# Designing a minibinder for a CENP-V/GFA domain protein

The target is a CENP-V/GFA domain-containing protein from Alphaproteobacteria, possibly one domain of a longer chain. Its binding site is a patch of largely hydrophobic strands bordered by loops, some carrying charged side chains.

Target sequence: MIEGSCLCGAVRFRVKRMSGIVECHCAMCRKAAGGHAGFFFVAMRNEVSWEGEGELTHHESSPGLVRSFCARCGTAMTGANLKEPDETIILAANALDGDVPARVIAQEFRASKATWFEGHDGAEHFDGPYPGWEKLRP

Starting binder, 66 residues in three helices: QEEEEEEEEEEFMLQLVKALLKRARALGDDQQDASQFLYSIIRALAESMEYYSEDARERMAEIMRQ

A model of the two together, with the target as the first chain:
Amino acid sequence: MIEGSCLCGAVRFRVKRMSGIVECHCAMCRKAAGGHAGFFFVAMRNEVSWEGEGELTHHESSPGLVRSFCARCGTAMTGANLKEPDETIILAANALDGDVPARVIAQEFRASKATWFEGHDGAEHFDGPYPGWEKLRP
Amino acid sequence: QEEEEEEEEEEFMLQLVKALLKRARALGDDQQDASQFLYSIIRALAESMEYYSEDARERMAEIMRQ
């Protein structure tokens, strides 16, 4: 079972099966996700169960497209879904908990990529916090 | 058992793409943002199936033609 939750825990979903993950660089996805790109996947709506679904707030970001996020903490829980629900639902991969049986399979709208993000450009990688961060504590 | 899990995954992906495509085709000309978004996702999912069985790929091609 695939699980996801918002930052504060008020909204959770369980998904039986998921698609691969799409990475979208369009400006709306960047703003909705709060990052350099949005990451989302597709599931069958009847295979998704929610806890705390009433805590979602919905925003019509384009005519007929609705994005949903936790009203308490702001975590994006869905991608853009049609205002009239259908058999499918697009969910936010940022909300996924633990290991999932999926990877990013595509990058879309790269022409809209944020100019301040260049990906891997030689920056150091750390598995944990930056070494020596403890020396900055009071 | 491995073959059964692969067939279930193939059926799931075919089901998803078919459902998405049905909704995308029902969109009107005044819903260009939604149309572009949905068709981009559909194409990405369909392309991700390139290593699926020949039967699954043929069924996907038929779905895309409808």
């Amino acid at each position: 079972m695939i699980e996801g939750s918002c930052l504060c825990g008020a909204v959770r979903f369980r998904v039986k099966r998921m698609s691969g993950i799409v990475e979208c660089h369009c400006a709306m996805c960047r703003k909705a996700a709060g990052g350099h790109a949005g990451f989302f996947f597709v599931a069958m709506r009847n295979e998704v169960s929610w806890e705390g679904e009433g805590e979602l707030t919905h925003h019509e970001s384009s005519p007929g497209l609705v994005r949903s996020f936790c009203a308490r903490c702001g975590t994006a829980m869905t991608g853009a879904n049609l205002k009239e629900p259908d058999e499918t639902i697009i969910l936010a991969a940022n909300a996924l908990d633990g290991d999932v049986p999926a990877r990013v399979i595509a990058q879309e709208f790269r022409a809209s990529k944020a100019t301040w993000f260049e990906g891997h450009d030689g920056a150091e990688h750390f598995d944990g916090p930056y070494p020596g961060w403890e020396k900055l504590r009071p | 058992q491995e073959e059964e899990e692969e067939e279930e995954e193939e059926e799931f992906m075919l089901q998803l793409v078919k459902a998405l495509l049905k909704r995308a085709r029902a969109l009107g000309d005044d819903q260009q943002d939604a149309s572009q978004f949905l068709y981009s996702i559909i194409r990405a999912l369909a392309e991700s199936m390139e290593y699926y069985s020949e039967d699954a790929r043929e069924r996907m091609a038929e779905i895309m033609r409808q």

All structures and binding changes here are computed, and none is confirmed by measurement. Each step makes several substitutions in the parent, the best binder so far, and is compared with it.

## Helices 1 and 2 against the strands

Step 1 changes phenylalanine 12 to tyrosine, serine 40 to tyrosine and isoleucine 41 to leucine. The old residues respectively touch target Arg17 and Met18, hydrogen-bond to target Glu108, and rest on target Phe40. Good idea or bad idea for binding?

Result: Bad idea; predicted binding drops. Tyr12 adds hydrogen bonds to target Glu47 and the Met44 backbone, but Tyr40 and Leu41 abandon their partners for target Phe109, Val42 and Ile90. The losses may outweigh the gains.

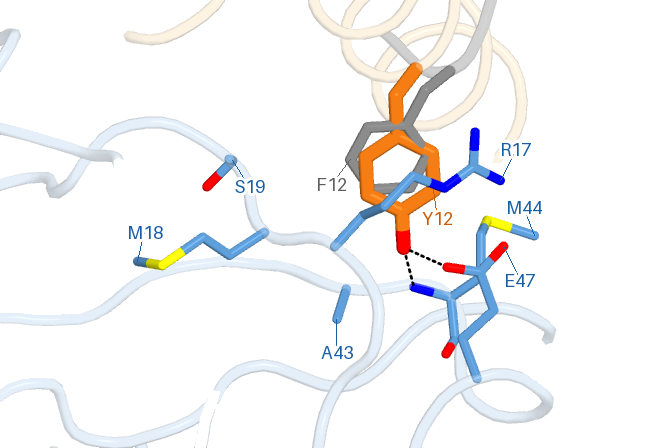
Phenylalanine 12 to tyrosine near target Arg17, Met44 and Glu47, with the old side chain gray, the new one orange and target residues blue. Each close-up shows one of several predicted models, with close polar atoms joined by dashes; some don't hold up in repeat predictions, and the text doesn't count them.

Step 2 changes glutamate 9 to histidine, leucine 45 to phenylalanine and serine 48 to aspartate. Glu9 has no lasting partner, Leu45 meets target Ser19, and Ser48 meets target Ile105. Does this improve binding, or is it a liability?

Result: It improves predicted binding, and this design becomes the parent. Phe45 keeps target Ser19 and also reaches Val42 and Ile105, so the ring plausibly fills a hydrophobic gap. Credit may be shared with Asp48, still against target Ile105, and His9, which grazes target Met18.

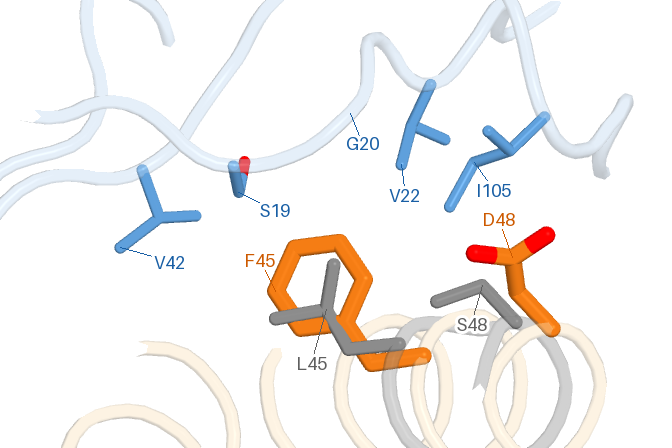
Leucine 45 to phenylalanine and serine 48 to aspartate, near target Ser19, Val42 and Ile105.

Step 3 changes phenylalanine 12 to histidine, leucine 16 to tryptophan and alanine 34 to valine. Phe12 lies against target Arg17 and Met18, Leu16 against target Val42, Ala43 and Met44, and Ala34 against target Leu65. How is the bound state affected?

Result: It is predicted to be greatly destabilised, and no reliable complex emerges. Tryptophan may be too bulky for the space leucine fills.

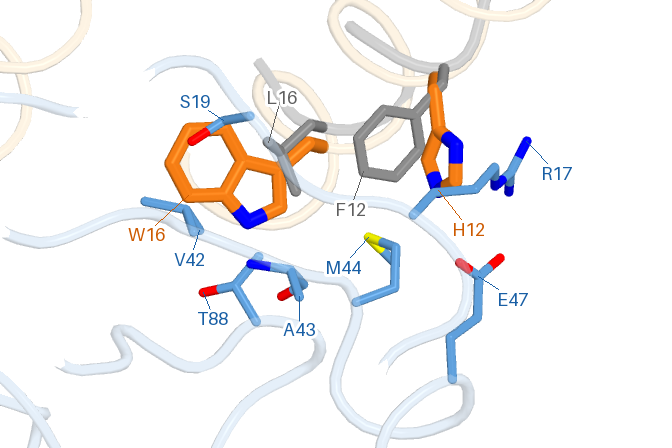
Leucine 16 to tryptophan and phenylalanine 12 to histidine, overlaid on the parent's pose near target Arg17, Val42 and Met44.

Step 4 changes leucine 16 to phenylalanine, arginine 23 to phenylalanine, aspartate 33 to isoleucine and phenylalanine 37 to methionine. On the target, Leu16 covers Val42 to Met44, Arg23 touches Leu82 and forms a salt bridge with Asp86, Asp33 skims Ser62, Pro63 and Leu65, and Phe37 meets Phe40, Ala80 and Ile90. How well does this version bind?

Result: Probably far less well, by prediction, and its placement is uncertain. Phenylalanine cannot replace arginine's charge, and a ring at 16 may again cause crowding.

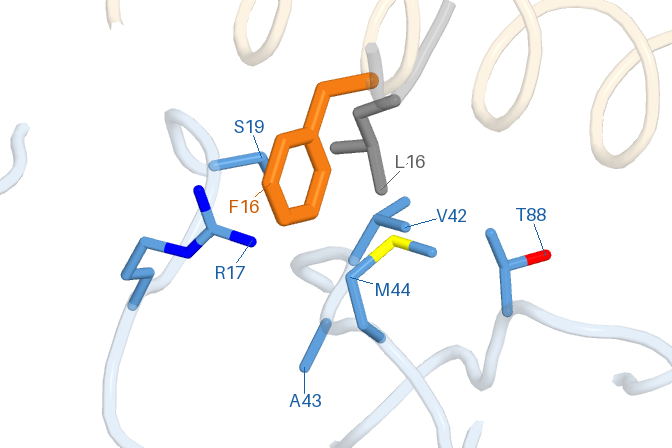
Leucine 16 to phenylalanine near target Val42, Ala43 and Met44.

Step 5 changes isoleucine 41 to alanine, phenylalanine 45 to tyrosine and aspartate 48 to isoleucine. Ile41 touches target Phe40, Phe45 spans target Ser19, Val42 and Ile105, and Asp48 also meets Ile105. Is the binder rendered less effective?

Result: Yes, far less effective in the prediction, with no dependable binding position. Alanine could leave a cavity, while tyrosine could push a hydroxyl into nonpolar surroundings.

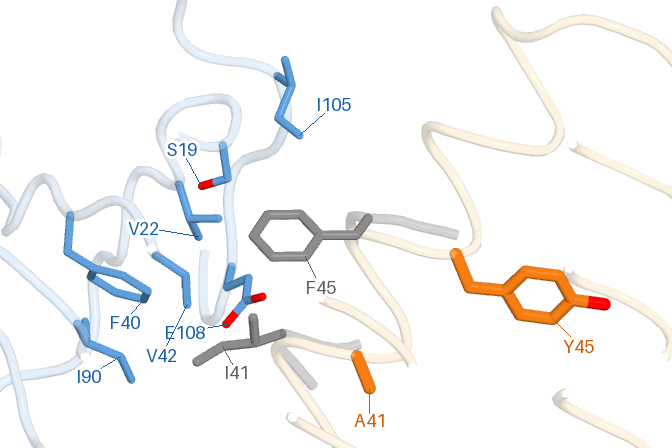
Phenylalanine 45 to tyrosine and isoleucine 41 to alanine, overlaid on the parent's pose near target Phe40, Val42 and Ile105.

Step 6 changes phenylalanine 12 to leucine, leucine 20 to valine, arginine 23 to tyrosine and serine 40 to glycine. Their target partners are, in order, Arg17 and Met18, Val42 and Thr88, Leu82 and Asp86, and Glu108. Would ordering this give you a better binder?

Result: No, a much worse one is predicted, without a trustworthy complex. Two hydrophobic side chains shrink, and the groups supplying a salt bridge and a hydrogen bond disappear. Any of these could matter.

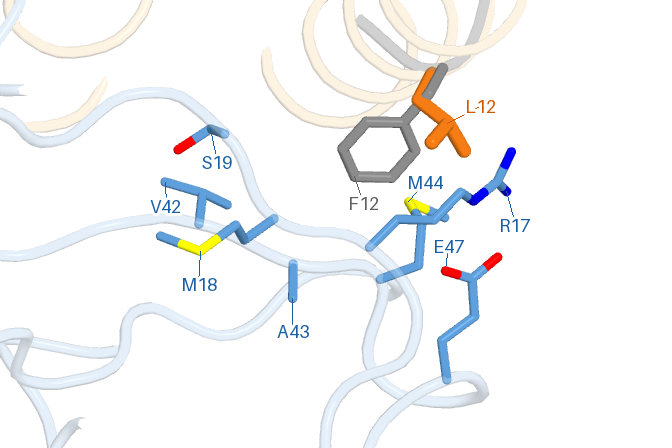
Phenylalanine 12 to leucine, overlaid on the parent's pose near target Arg17, Met18 and Met44.

## The connecting loop and its flanking helices

Step 7 changes leucine 27 to lysine, alanine 34 to glycine, phenylalanine 37 to methionine and alanine 44 to proline. On the target, Leu27 touches Leu82, Ala34 touches Leu65, Phe37 meets Phe40, Ala80 and Ile90, and Ala44 skims Ile105, Ala106 and Glu108. Good idea or bad?

Result: Bad; predicted affinity falls steeply. The binder shifts, Met37 lacks the target Ala80 contact, and Ile41 leaves target Phe40. Glycine and proline both tend to weaken helices, so helix 2 may be distorted.

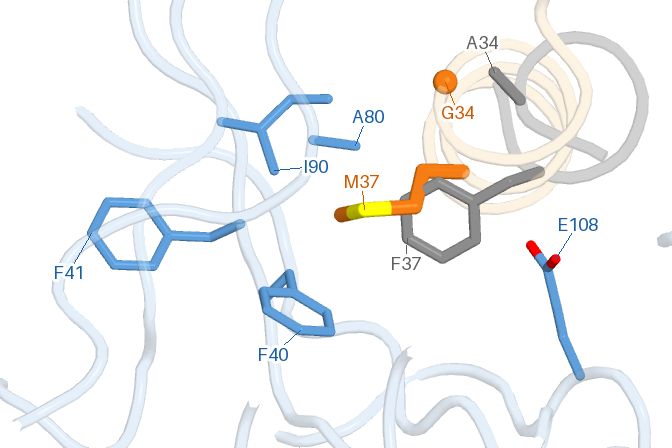
Phenylalanine 37 to methionine and alanine 34 to glycine near target Phe40, Ala80 and Ile90, with the parent overlaid on the new pose.

Step 8 changes phenylalanine 12 to asparagine, leucine 27 to serine, serine 40 to glycine and aspartate 48 to glutamate. The old residues meet target Arg17 and Met18, Leu82, Glu108 and Ile105, respectively. An improvement or a liability?

Result: A predicted liability. Asn12 hydrogen-bonds to the target Met18 backbone, but Ser27 loses target Leu82 and Gly40 only brushes target Glu108. The Arg23 salt bridge also goes, suggesting that several small losses add up.

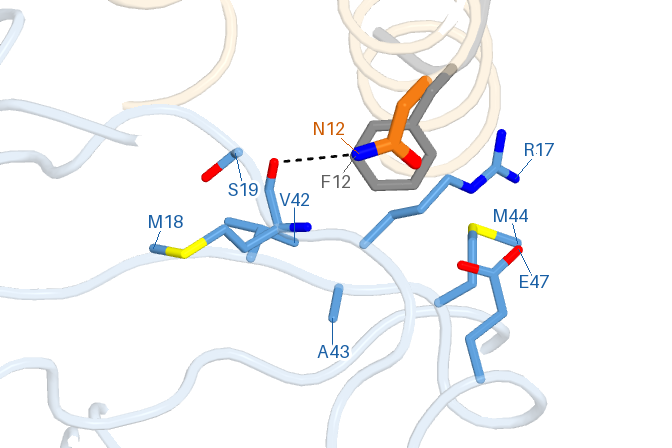
Phenylalanine 12 to asparagine near target Arg17 and Met18.

Step 9 changes phenylalanine 12 to tyrosine, leucine 16 to isoleucine, phenylalanine 45 to glutamine and aspartate 48 to glutamate. On the target, Phe12 touches Arg17 and Met18, Leu16 covers Val42 to Met44, Phe45 spans Ser19, Val42 and Ile105, and Asp48 meets Ile105. What happens to the bound state?

Result: It is destabilised in the model. Tyr12 again hydrogen-bonds to target Glu47, while Ile16 loses target Ala43. Gln45 hydrogen-bonds to target Ser19 and the Gly20 backbone but gives up Val42 and Ile105. Polar bonds, which compete with water, may not repay the lost hydrophobic burial.

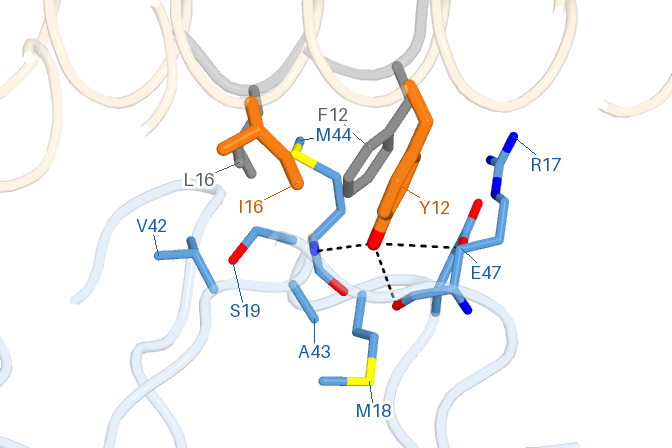
Phenylalanine 12 to tyrosine and leucine 16 to isoleucine, near target Arg17, Val42, Met44 and Glu47.

Step 10 changes glutamine 15 to arginine, alanine 19 to isoleucine, lysine 22 to arginine and glutamine 31 to histidine. Gln15 grazes target Arg17, Ala19 touches target Met44 and Glu87, Lys22 forms a salt bridge with Glu87, and Gln31 has no regular partner. How well does the binder bind afterwards?

Result: Probably better, the prediction says, and this becomes the parent. Arg15 lies against target Met44, Ile19 additionally reaches target Thr88, Arg22 keeps the salt bridge, and His31 brushes target Pro63 and Gly64. Fuller coverage around target Met44 may help, though no substitution is tested alone.

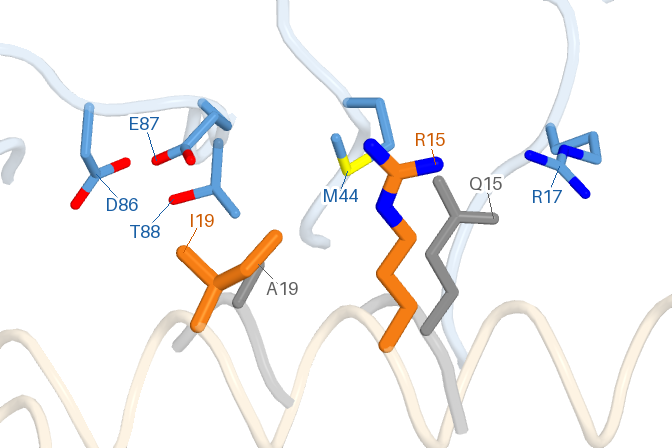
Alanine 19 to isoleucine and glutamine 15 to arginine, near target Met44, Glu87 and Thr88.

## The binder's outer surface

Step 11 changes glutamate 6 to arginine, arginine 43 to glycine and tyrosine 52 to serine. None of the old residues touches the target consistently. Does this make the binder less effective?

Result: No; it is predicted to be about equally effective, and the parent stays. The new residues also remain clear of the target, which likely explains the tolerance.

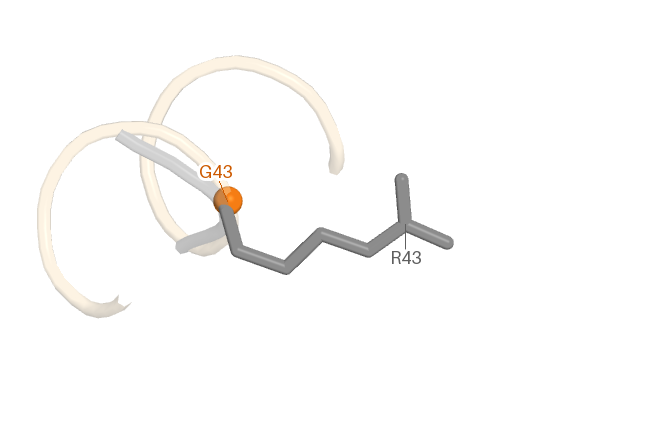
Arginine 43 to glycine, with no target residue near enough to draw.

Step 12 changes tyrosine 51 to glycine, tyrosine 52 to serine and aspartate 55 to lysine. All three lack a persistent target partner. Would this be a better binder to order?

Result: No, a roughly equivalent one is expected, so the parent is kept. The replacements form no stable contacts either, suggesting that these side chains contribute little to binding.

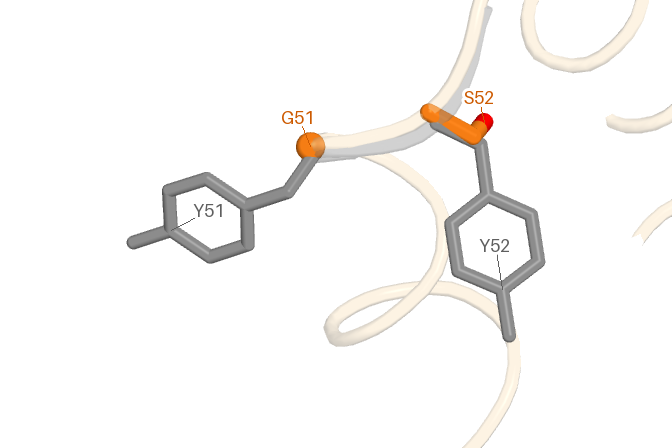
Tyrosine 51 to glycine and tyrosine 52 to serine, with no target residue close by.

## The central contacts and helix 3

Step 13 changes glutamate 8 to proline, leucine 16 to phenylalanine, isoleucine 41 to glutamine and alanine 44 to glycine. On the target, Glu8 skims Arg17, Leu16 meets Val42 and Met44, Ile41 meets Phe40, and Ala44 brushes Val22, Ile105, Ala106 and Glu108. Good idea or bad?

Result: Bad; predicted binding drops sharply, and the complex cannot be modelled reliably. Crowding at 16, polarity at 41 and weakened helices are all plausible causes.

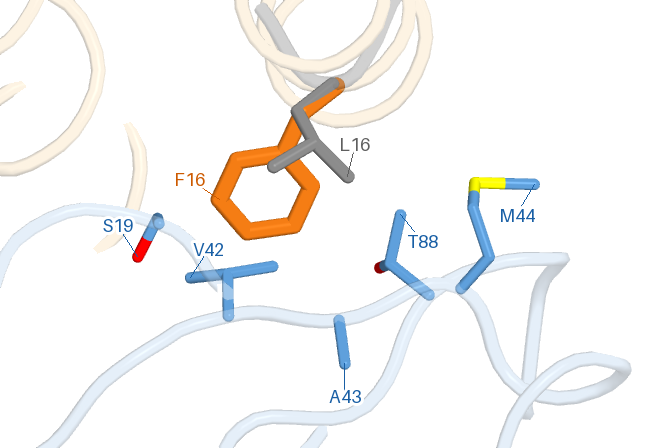
Leucine 16 to phenylalanine, overlaid on the parent's pose near target Val42 and Met44.

Step 14 changes isoleucine 19 to arginine, glutamine 36 to isoleucine, phenylalanine 45 to tryptophan and aspartate 48 to methionine. On the target, Ile19 touches Met44, Glu87 and Thr88, Gln36 touches Phe109, Phe45 spans Ser19, Val42 and Ile105, and Asp48 meets Ile105. Does this help binding or hinder it?

Result: It is a severe predicted liability, leaving the binder's position unresolved. Arginine and tryptophan may overfill spaces that suit isoleucine and phenylalanine.

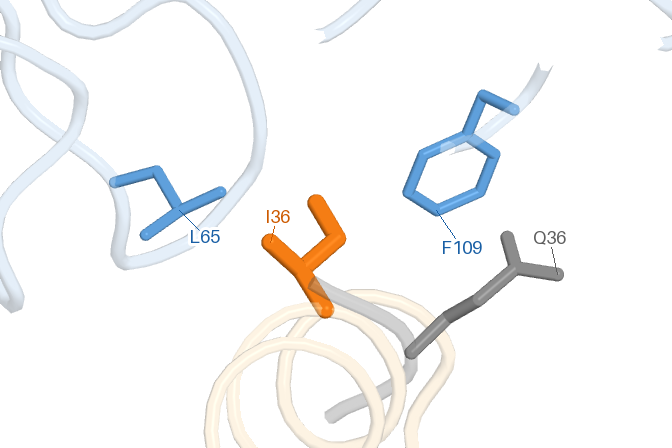
Glutamine 36 to isoleucine, overlaid on the parent's pose near target Leu65 and Phe109.

Step 15 changes glutamate 7 to lysine, glutamate 54 to proline and methionine 64 to leucine. None has a sustained target contact. How would you characterise the impact on the bound state?

Result: The computed bound state is strongly destabilised. Leu64 now touches target Leu136, but the contacts do not explain the drop. Proline may disturb helix 3.

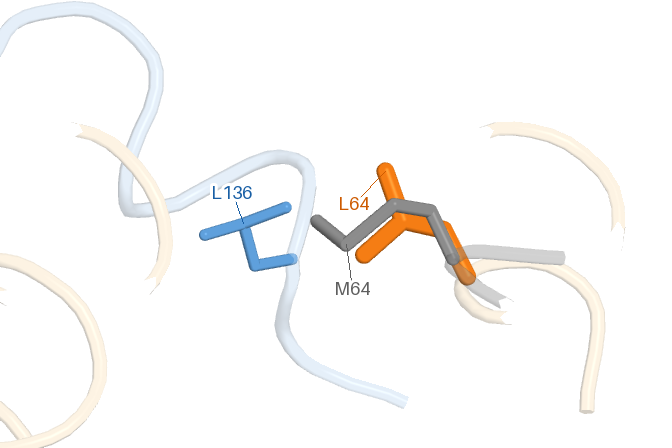
Methionine 64 to leucine near target Leu136, with the parent overlaid on the new pose.

Step 16 changes glutamate 6 to arginine, glutamate 50 to glutamine and glutamate 54 to proline. None of these glutamates steadily engages the target. How well does this variant bind?

Result: Probably much less well, according to the model. The new residues stay off the target, yet Arg15, Asp33 and Gln36 lose target Met44, Ser62 and Phe109. Arg6 is tolerated in step 11, so suspicion falls on Pro54, shared with step 15.

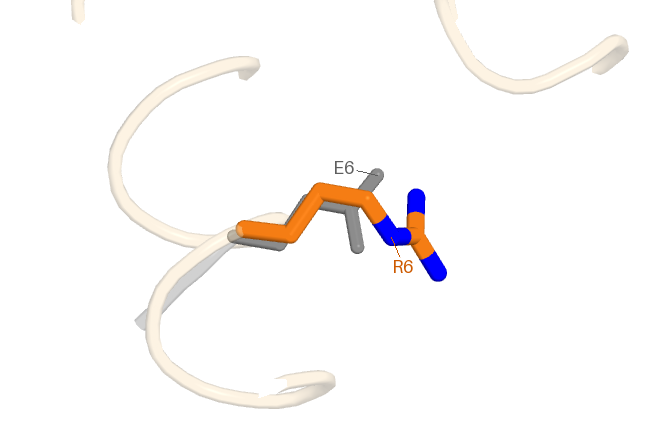
Glutamate 6 to arginine, with no target residue near enough to show.

Step 17 changes arginine 22 to glutamine, phenylalanine 37 to threonine, isoleucine 41 to methionine and alanine 44 to glycine. On the target, Arg22 pairs with Glu87, Phe37 meets Phe40 and Ala80, Ile41 meets Phe40, and Ala44 skims Val22, Ile105, Ala106 and Glu108. Is the binder left less effective?

Result: Yes, far less effective as predicted. Gln22 loses the salt bridge, Thr37 only grazes target Leu65 and Ala80, and Met41 moves to target Val22, Val42 and Ile90. Leaving target Phe40 without either partner is likely costly.

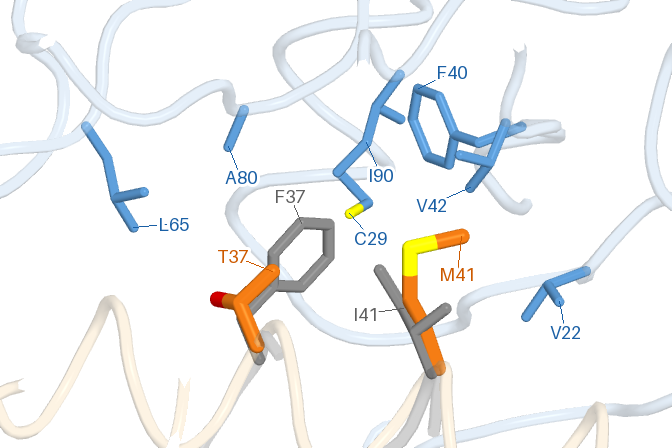
Isoleucine 41 to methionine and phenylalanine 37 to threonine, near target Phe40, Val42, Ala80 and Ile90.

## What the target wants

The best design comes from step 10 and carries the substitutions of steps 2 and 10. It is predicted to bind far better than the start, with a confidently modelled interface.

Final sequence: QEEEEEEEHEEFMLRLVKILLRRARALGDDHQDASQFLYSIIRAFAEDMEYYSEDARERMAEIMRQ

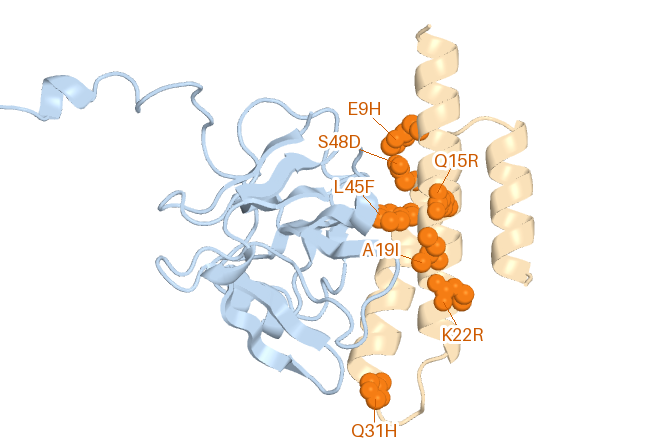
The final complex, with the target pale blue, the binder pale orange and side chains that differ from the start as orange spheres.

Since substitutions come in groups, each positional preference is an inference. The predictions favor a closely fitted hydrophobic centre. On helix 1, binder Phe12, Leu16 and Ile19 surround target Met44, with Leu16 also on Val42. On helix 2, binder Phe37 and Ile41 cover target Phe40, and Phe45 bridges target Val42 and Ile105.

At the rim, they favor positive side chains at binder positions 22 and 23, facing target Glu87 and Asp86, and a small hydrogen-bonding serine at 40 for target Glu108. Binder Leu27 covers target Leu82, Ala34 meets target Leu65, and Asp48 lies against target Ile105. Binder positions 6, 43, 51, 52 and 55 tolerate the changes tried.

The predictions argue against aromatic rings at binder position 16, anything larger or more polar than phenylalanine at 45, and trading hydrophobic contact for extra hydrogen bonds. They also discourage glycine in the contacting face of helix 2, and proline within the helices, even away from the target.